The surface this nanobody covers on its target, an XRE family transcriptional regulator from Coriobacteriales, consists of two helices and the loop between them. Small and hydrophobic side chains lie there among polar ones. All structures and binding effects here are computed predictions, not measurements.

Target sequence: MAATALGKYLRRLRIDNDELLKTMADKLGIASSTLSSIETGRRNPPKEFAGRLAATYNLDPDELSALQDALDRSRDEVSLRIKELPGQDQQLAVAFARKFACLSEEQKKRLRGILEED

Starting nanobody: QVQLVESGGGLVQPGGSLRLSCAASGFTLSNYFLYWVRQAPGKGPEWLSHMLGRGGTIKYTDSVKGRFTISRDNAKNTLYLQMNSLKPDDTAVYYCVAVDPDNLSLRYWGQGTQVTVSS

At the start, the binder's Phe33 (CDR1) lies against target Gly51, Ala54 and Ala55 on the first helix. Binder Tyr35 (CDR1), Trp47 (framework), His50 and Leu52 (both CDR2) meet the target around its Asn58 to Asp60 loop, while CDR3 follows the second helix from Pro61 to Gln68. Each mutant carries substitutions in the parent sequence, meaning the best binder design so far.

The first mutant has leucine in place of Tyr35, serine in place of Val99 and valine in place of Leu104. Predicted effect: unfavorable for binding. All three original side chains touch target Leu64, so smaller ones may cover it less well, but the mutant cannot be placed reliably enough to tell.

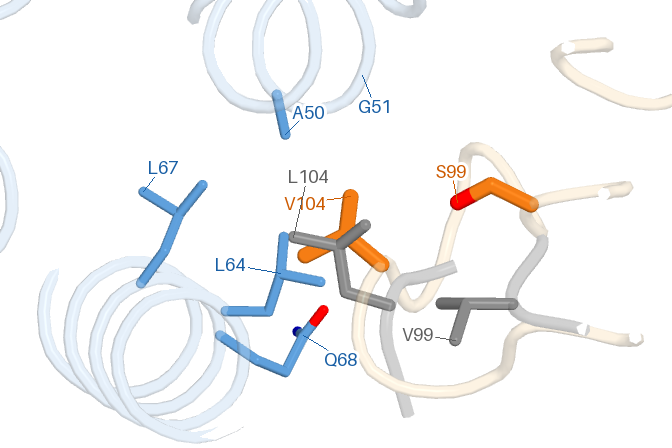
Valine at 104 and serine at 99 by target Leu64, Leu67 and Gln68, with old side chains gray, new ones orange and target residues blue. Dashes in these pictures mark polar contacts in a single prediction; the description keeps to bonds found in a majority of the models.

The mutant with tyrosine in place of Asp102 and valine in place of Arg107, both in CDR3, is predicted to bind about as well as the parent sequence, which is kept. Tyr102 rests against target Lys47 and Glu48, which aspartate only grazes, while Val107 gives up hydrogen bonds to target Ser65 and the Pro61 backbone. Gain and loss may cancel.

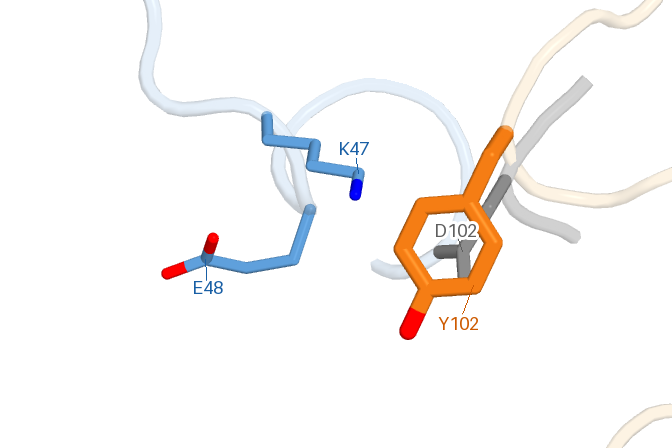
Tyrosine in place of Asp102, with target Lys47 and Glu48.

Consider isoleucine in place of Val99 and lysine in place of Arg107. Predicted affinity is about level, and the parent sequence stays. Both substitutions conserve the chemistry: Ile99 still touches target Leu64, and Lys107 keeps the hydrogen bond to target Ser65, though not the one to Pro61.

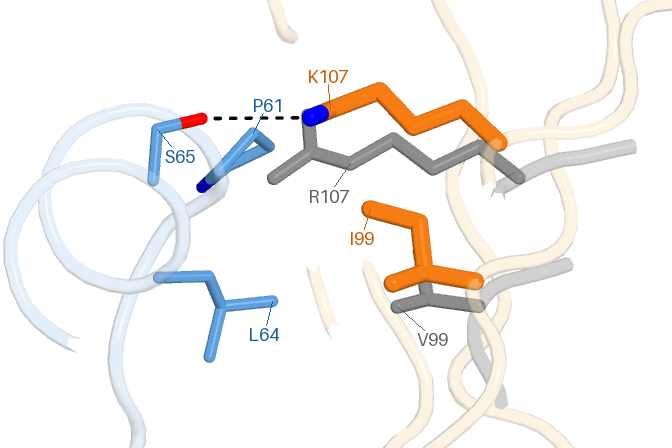
Lysine at 107 and isoleucine at 99, with target Pro61, Leu64 and Ser65.

With phenylalanine in place of Leu104, tyrosine in place of Ser105 and asparagine in place of Leu106, modelled binding moves sharply upward. Phe104 keeps leucine's contacts with target Leu64, Leu67 and Gln68 and also reaches Ala50. Where serine only brushes target Gln68, Tyr105 lies against Ser65 and Gln68 and hydrogen-bonds to the Asp69 backbone. Position 106 makes no lasting contact either way. The two rings plausibly cover more of the helices, although no substitution is tested alone. This mutant becomes the parent sequence.

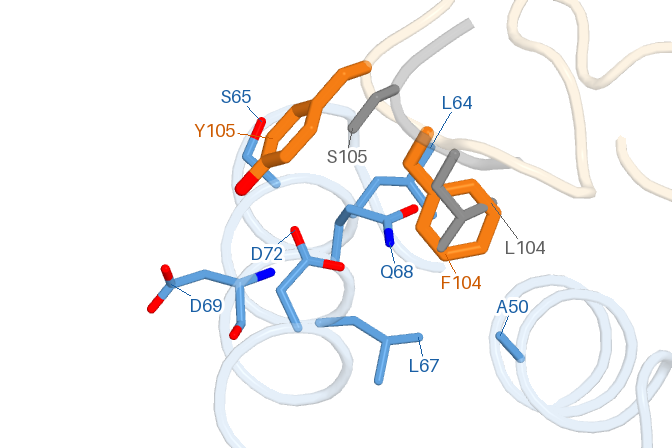
Phenylalanine at 104 and tyrosine at 105, with target Ala50, Leu64, Ser65, Gln68 and Asp69.

Next come valine in place of Phe33 and methionine in place of Asn103. Predicted effect: strongly unfavorable for binding. In the parent sequence, Phe33 spans target Gly51, Ala54 and Leu64, whereas Asn103 hardly reaches the target. Valine may be too short to bridge the helices, but the mutant's placement is uncertain.

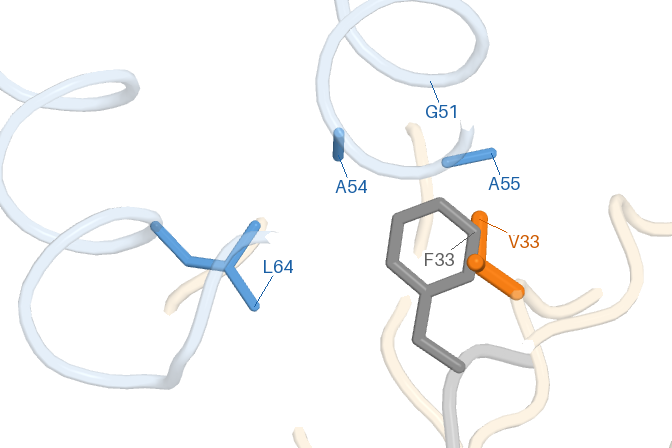
Valine in place of Phe33, with target Gly51, Ala54, Ala55 and Leu64.

The mutant with glutamine in place of Gly53 and proline in place of Arg107 is predicted to be a far worse binder than the parent sequence. Position 53 stays off the target, and Pro107 loses both of arginine's hydrogen bonds. Since the Val107 mutant tolerates that loss, proline's rigid backbone or the removal of a flexible CDR2 glycine may matter more.

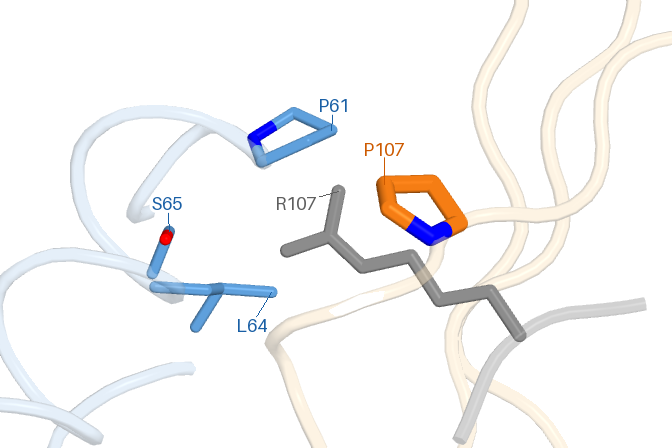
Proline in place of Arg107, with target Pro61, Leu64 and Ser65.

Consider phenylalanine in place of Leu52 and leucine in place of Tyr105. Predicted affinity is lowered. Phe52 adds target Ala54 to leucine's contacts with Ala55 and Asn58. Leu105 keeps target Gln68 but loses Ser65 and, lacking a hydroxyl, the bond to Asp69, which may outweigh that gain.

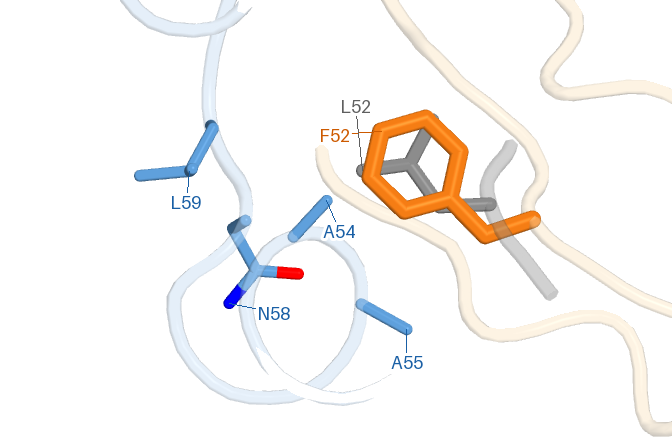
Phenylalanine in place of Leu52, with target Ala54, Ala55 and Asn58.

With asparagine in place of Leu52 and proline in place of Phe104, computed binding moves steeply downward. No dependable arrangement of the complex emerges. A likely cost is the loss of hydrophobic cover over target Ala55 and the patch around Leu64 and Leu67.

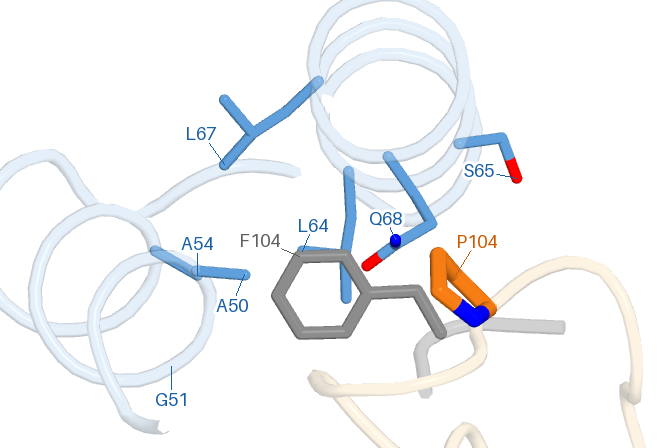
Proline in place of Phe104, with target Ala50, Leu64, Leu67 and Gln68.

Another mutant has serine in place of Phe33, tyrosine in place of His50 and isoleucine in place of Leu52. Predicted effect: strongly unfavorable for binding. Its contacts are unresolved, but it removes the ring over target Gly51 and Ala54 and alters two residues that hold target Asn58, including the histidine that hydrogen-bonds to it.

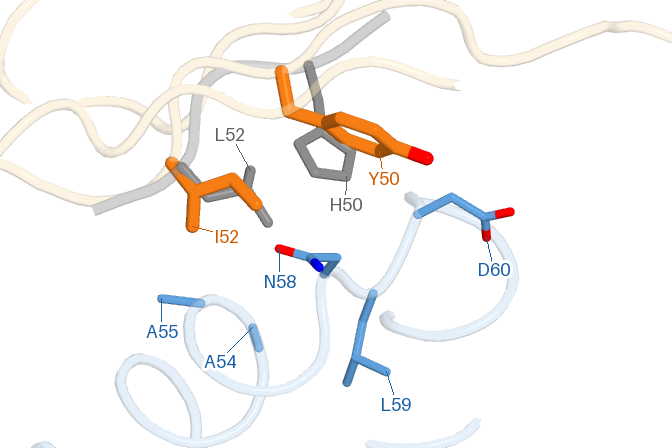
Isoleucine at 52 and tyrosine at 50, with target Ala55, Asn58 and Asp60.

Threonine in place of Gly53, valine in place of Phe104 and tyrosine in place of Arg107 give a much weaker predicted binder than the parent sequence. Thr53 stays clear of the target, Val104 falls short of target Leu67, and Tyr107 trades bonds to target Pro61 and Ser65 for one to Gln68. Binder Phe33 also loses target Leu64, so poorer cover of the leucine pair may contribute.

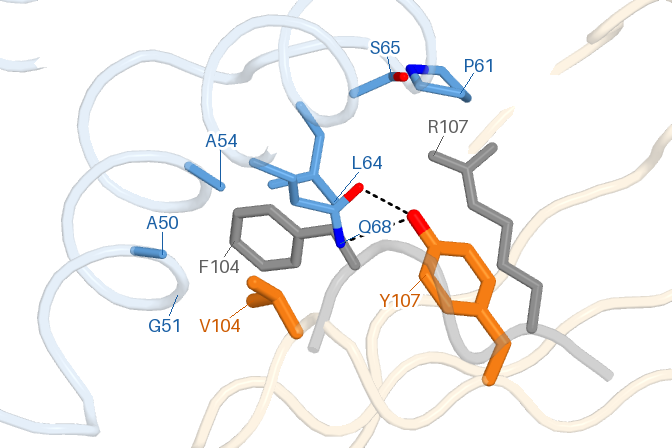
Valine at 104 and tyrosine at 107, with target Ala50, Pro61, Leu64, Ser65 and Gln68.

Consider valine in place of Tyr35, phenylalanine in place of Leu52 and leucine in place of Phe104. Expected affinity is greatly lowered. Val35 loses tyrosine's hold on the target loop, and Leu104 misses target Ala50. The binder shifts, with Phe52 now against target Glu48, Gly51 and Arg52, so the cost is hard to assign.

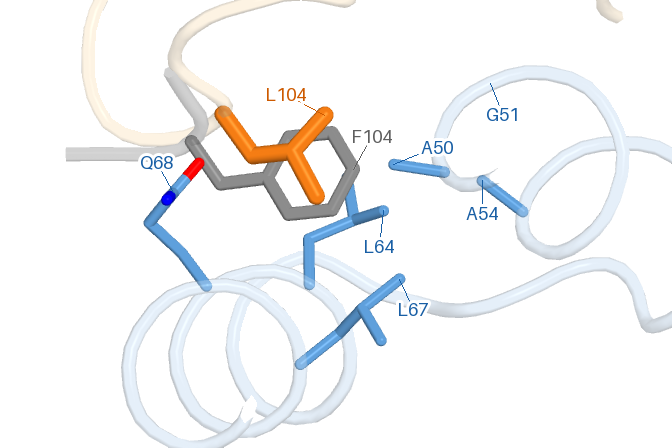
Leucine in place of Phe104, with target Ala50, Leu64, Leu67 and Gln68.

With arginine in place of Tyr35 and glutamate in place of Asp102, modelled binding moves far downward. Arg35 keeps the hydrogen bond to the target's Leu59 backbone but loses the ring's contacts with Asp60, Pro61 and Leu64. The longer Glu102 forms a salt bridge with target Lys47, which apparently cannot offset the other changes.

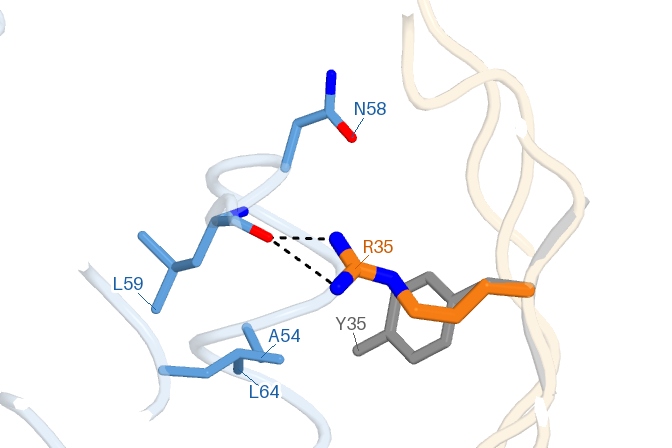
Arginine in place of Tyr35 by target Asn58, Leu59 and Leu64, with the old binder laid onto the new pose.

Take histidine in place of Phe33 and serine in place of Asp102. Predicted effect: strongly unfavorable for binding. His33 only skims target Gly51, Ala54 and Ala55 and no longer reaches Leu64, while position 102 is peripheral before and after. A smaller, polar ring probably suits this nonpolar patch poorly.

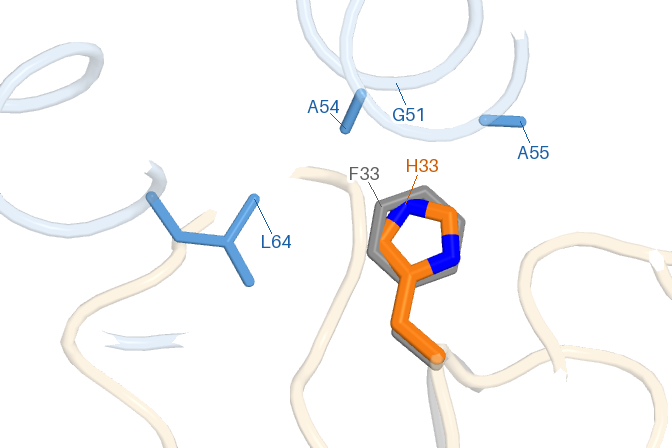
Histidine in place of Phe33, with target Gly51, Ala54, Ala55 and Leu64.

The mutant with phenylalanine in place of Tyr35, isoleucine in place of Pro101 and leucine in place of Phe104 is predicted to bind far worse than the parent sequence. It lacks the hydroxyl that bonds to target Leu59, a proline that may shape CDR3, and the ring that reaches target Ala50. Its structure is too uncertain to separate these.

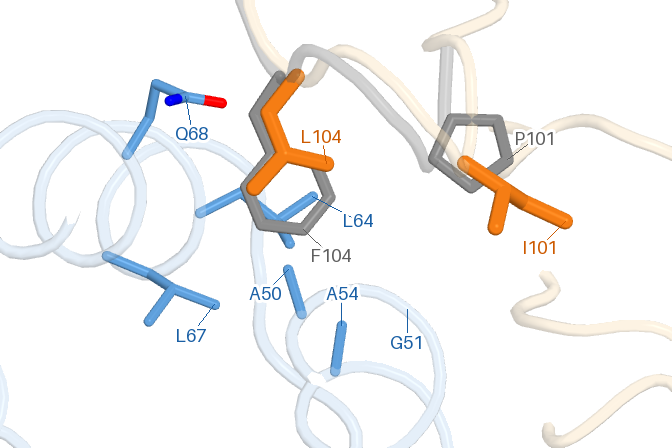
Leucine at 104 and isoleucine at 101, with target Ala50, Gly51, Leu64 and Leu67.

Consider tyrosine in place of Phe104 and histidine in place of Arg107. Predicted affinity is sharply lowered. A hydroxyl may be unwelcome beside target Leu64 and Leu67, and histidine may miss arginine's hydrogen bonds, but without a trustworthy pose both ideas are conjecture.

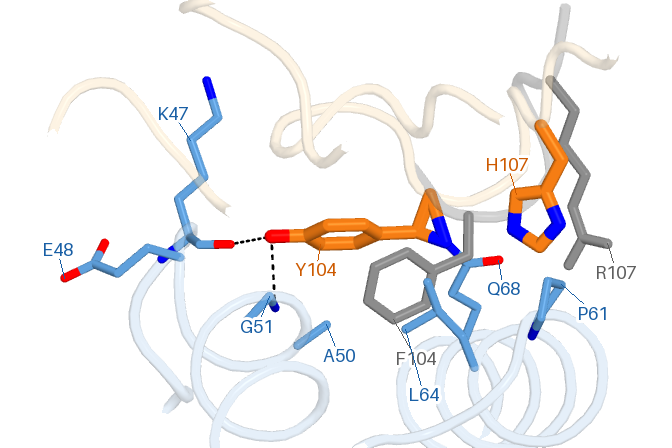
Tyrosine at 104 and histidine at 107, with target Ala50, Pro61, Leu64 and Gln68.

With glutamate in place of Tyr35 and asparagine in place of Thr57, computed binding moves upward. Glu35 gives up tyrosine's contacts, but Asn57 hydrogen-bonds to the target's Ala55 backbone and sits against Asn58, both of which threonine only grazes. Binder Ile58 and Lys59 also gain hydrogen bonds to target Asn58. This CDR2 network may more than repay the lost ring, though neither substitution can be credited alone. The mutant becomes the parent sequence.

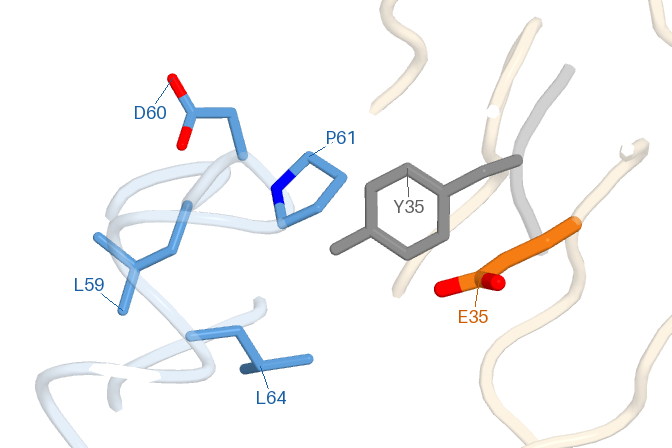
Glutamate in place of Tyr35, with target Leu59, Asp60, Pro61 and Leu64.

Next come methionine in place of Leu34 and glutamate in place of Gly55. Predicted effect: favorable for binding. Position 34 in CDR1 stays off the target, Glu55 in CDR2 merely brushes target Ala55 and Thr56, and binder Phe33 regains target Leu64. Direct contacts do little to explain the gain. Both substitutions join the parent sequence.

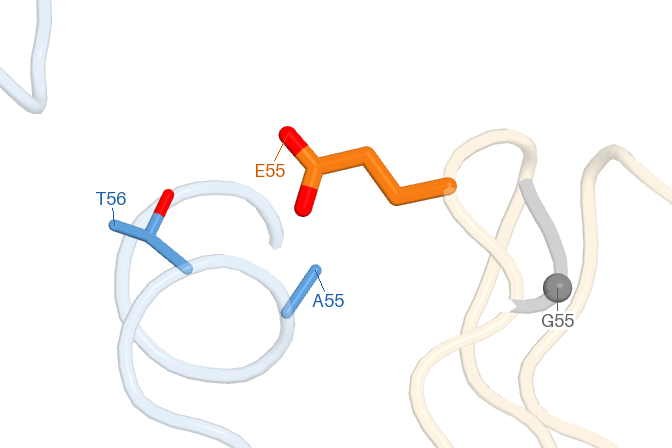
Glutamate in place of Gly55 by target Ala55 and Thr56, with the old binder laid onto the new pose.

The mutant with threonine in place of Glu35, valine in place of Leu52 and alanine in place of Ile58 is a worse predicted binder than the parent sequence. Positions 35 and 52 keep similar contacts, but Ala58 loses its backbone hydrogen bond to target Asn58. Binder His50 switches from target Asn58 to Leu59, and Asn57 loses its bond to target Ala55, suggesting a loosened CDR2 network.

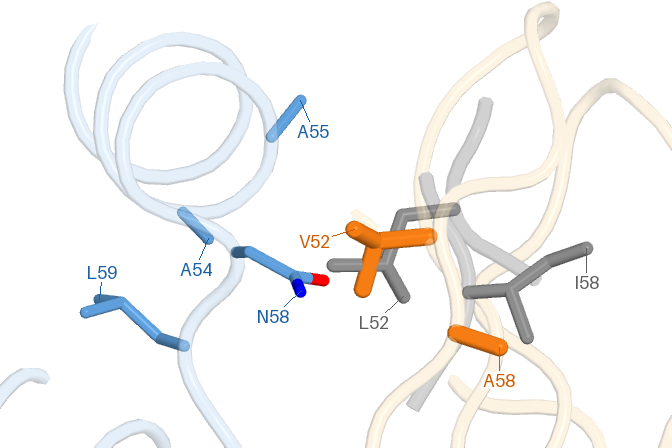
Valine at 52 and alanine at 58, with target Ala54, Ala55, Asn58 and Leu59.

Consider leucine in place of Phe33 and glycine in place of Tyr105. Predicted affinity is greatly lowered. Leu33 holds none of the ring's contacts across the helices. Gly105 scarcely meets target Gln68 and loses the hydrogen bond that tyrosine now makes to target Asp72. Either missing ring could account for the drop.

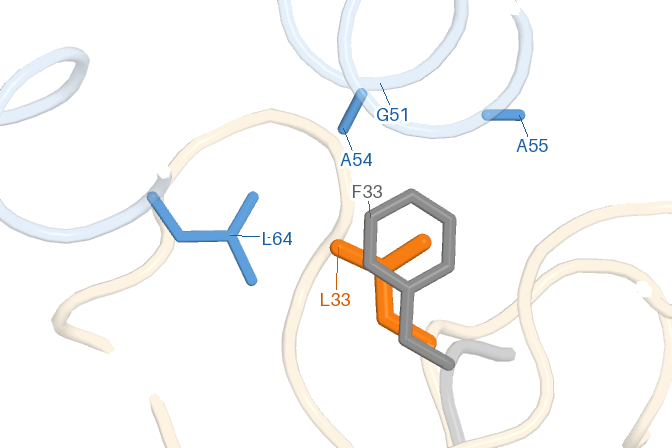
Leucine in place of Phe33, with target Gly51, Ala54, Ala55 and Leu64.

The best design overall carries Met34, Glu35, Glu55, Asn57, Phe104, Tyr105 and Asn106. It has a confidently modelled interface and is predicted to bind far better than the starting nanobody.

Final sequence: QVQLVESGGGLVQPGGSLRLSCAASGFTLSNYFMEWVRQAPGKGPEWLSHMLGREGNIKYTDSVKGRFTISRDNAKNTLYLQMNSLKPDDTAVYYCVAVDPDNFYNRYWGQGTQVTVSS

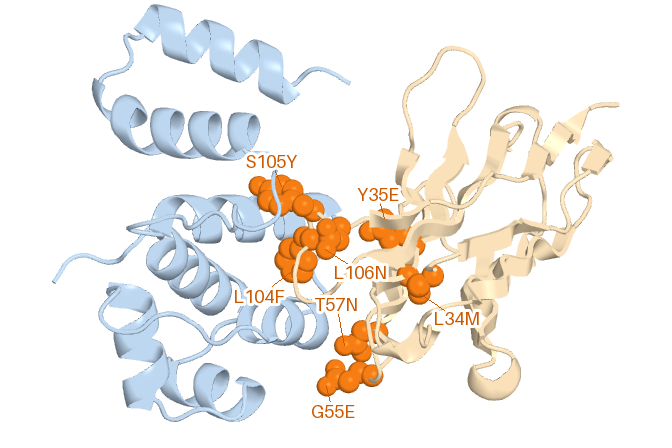
The final complex, with the target pale blue, the binder pale orange and side chains that differ from the start as orange spheres.

Against this target, the predictions favor aromatic rings over the helices and hydrogen bonds at the loop. Binder Phe33 covers target Gly51, Ala54, Ala55 and Leu64, and Phe104 spans target Ala50, Leu64, Leu67 and Gln68. Tyr105 offers a ring to target Gln68 and a hydrogen bond to Asp72. In CDR2, the favored arrangement has hydrophobic Leu52 against target Ala55, with polar His50, Asn57, Lys59 and the Ile58 backbone gathered around target Asn58.

The predictions disfavor smaller or more polar residues at binder positions 33 and 104, loss of the ring at 105, new prolines in CDR3 and disturbance of the CDR2 network, though each is tested only alongside other substitutions. Other positions depend on context: Arg107 can give way to lysine or valine in the starting background, and replacing Tyr35 is favorable only in the mutant that also introduces Asn57.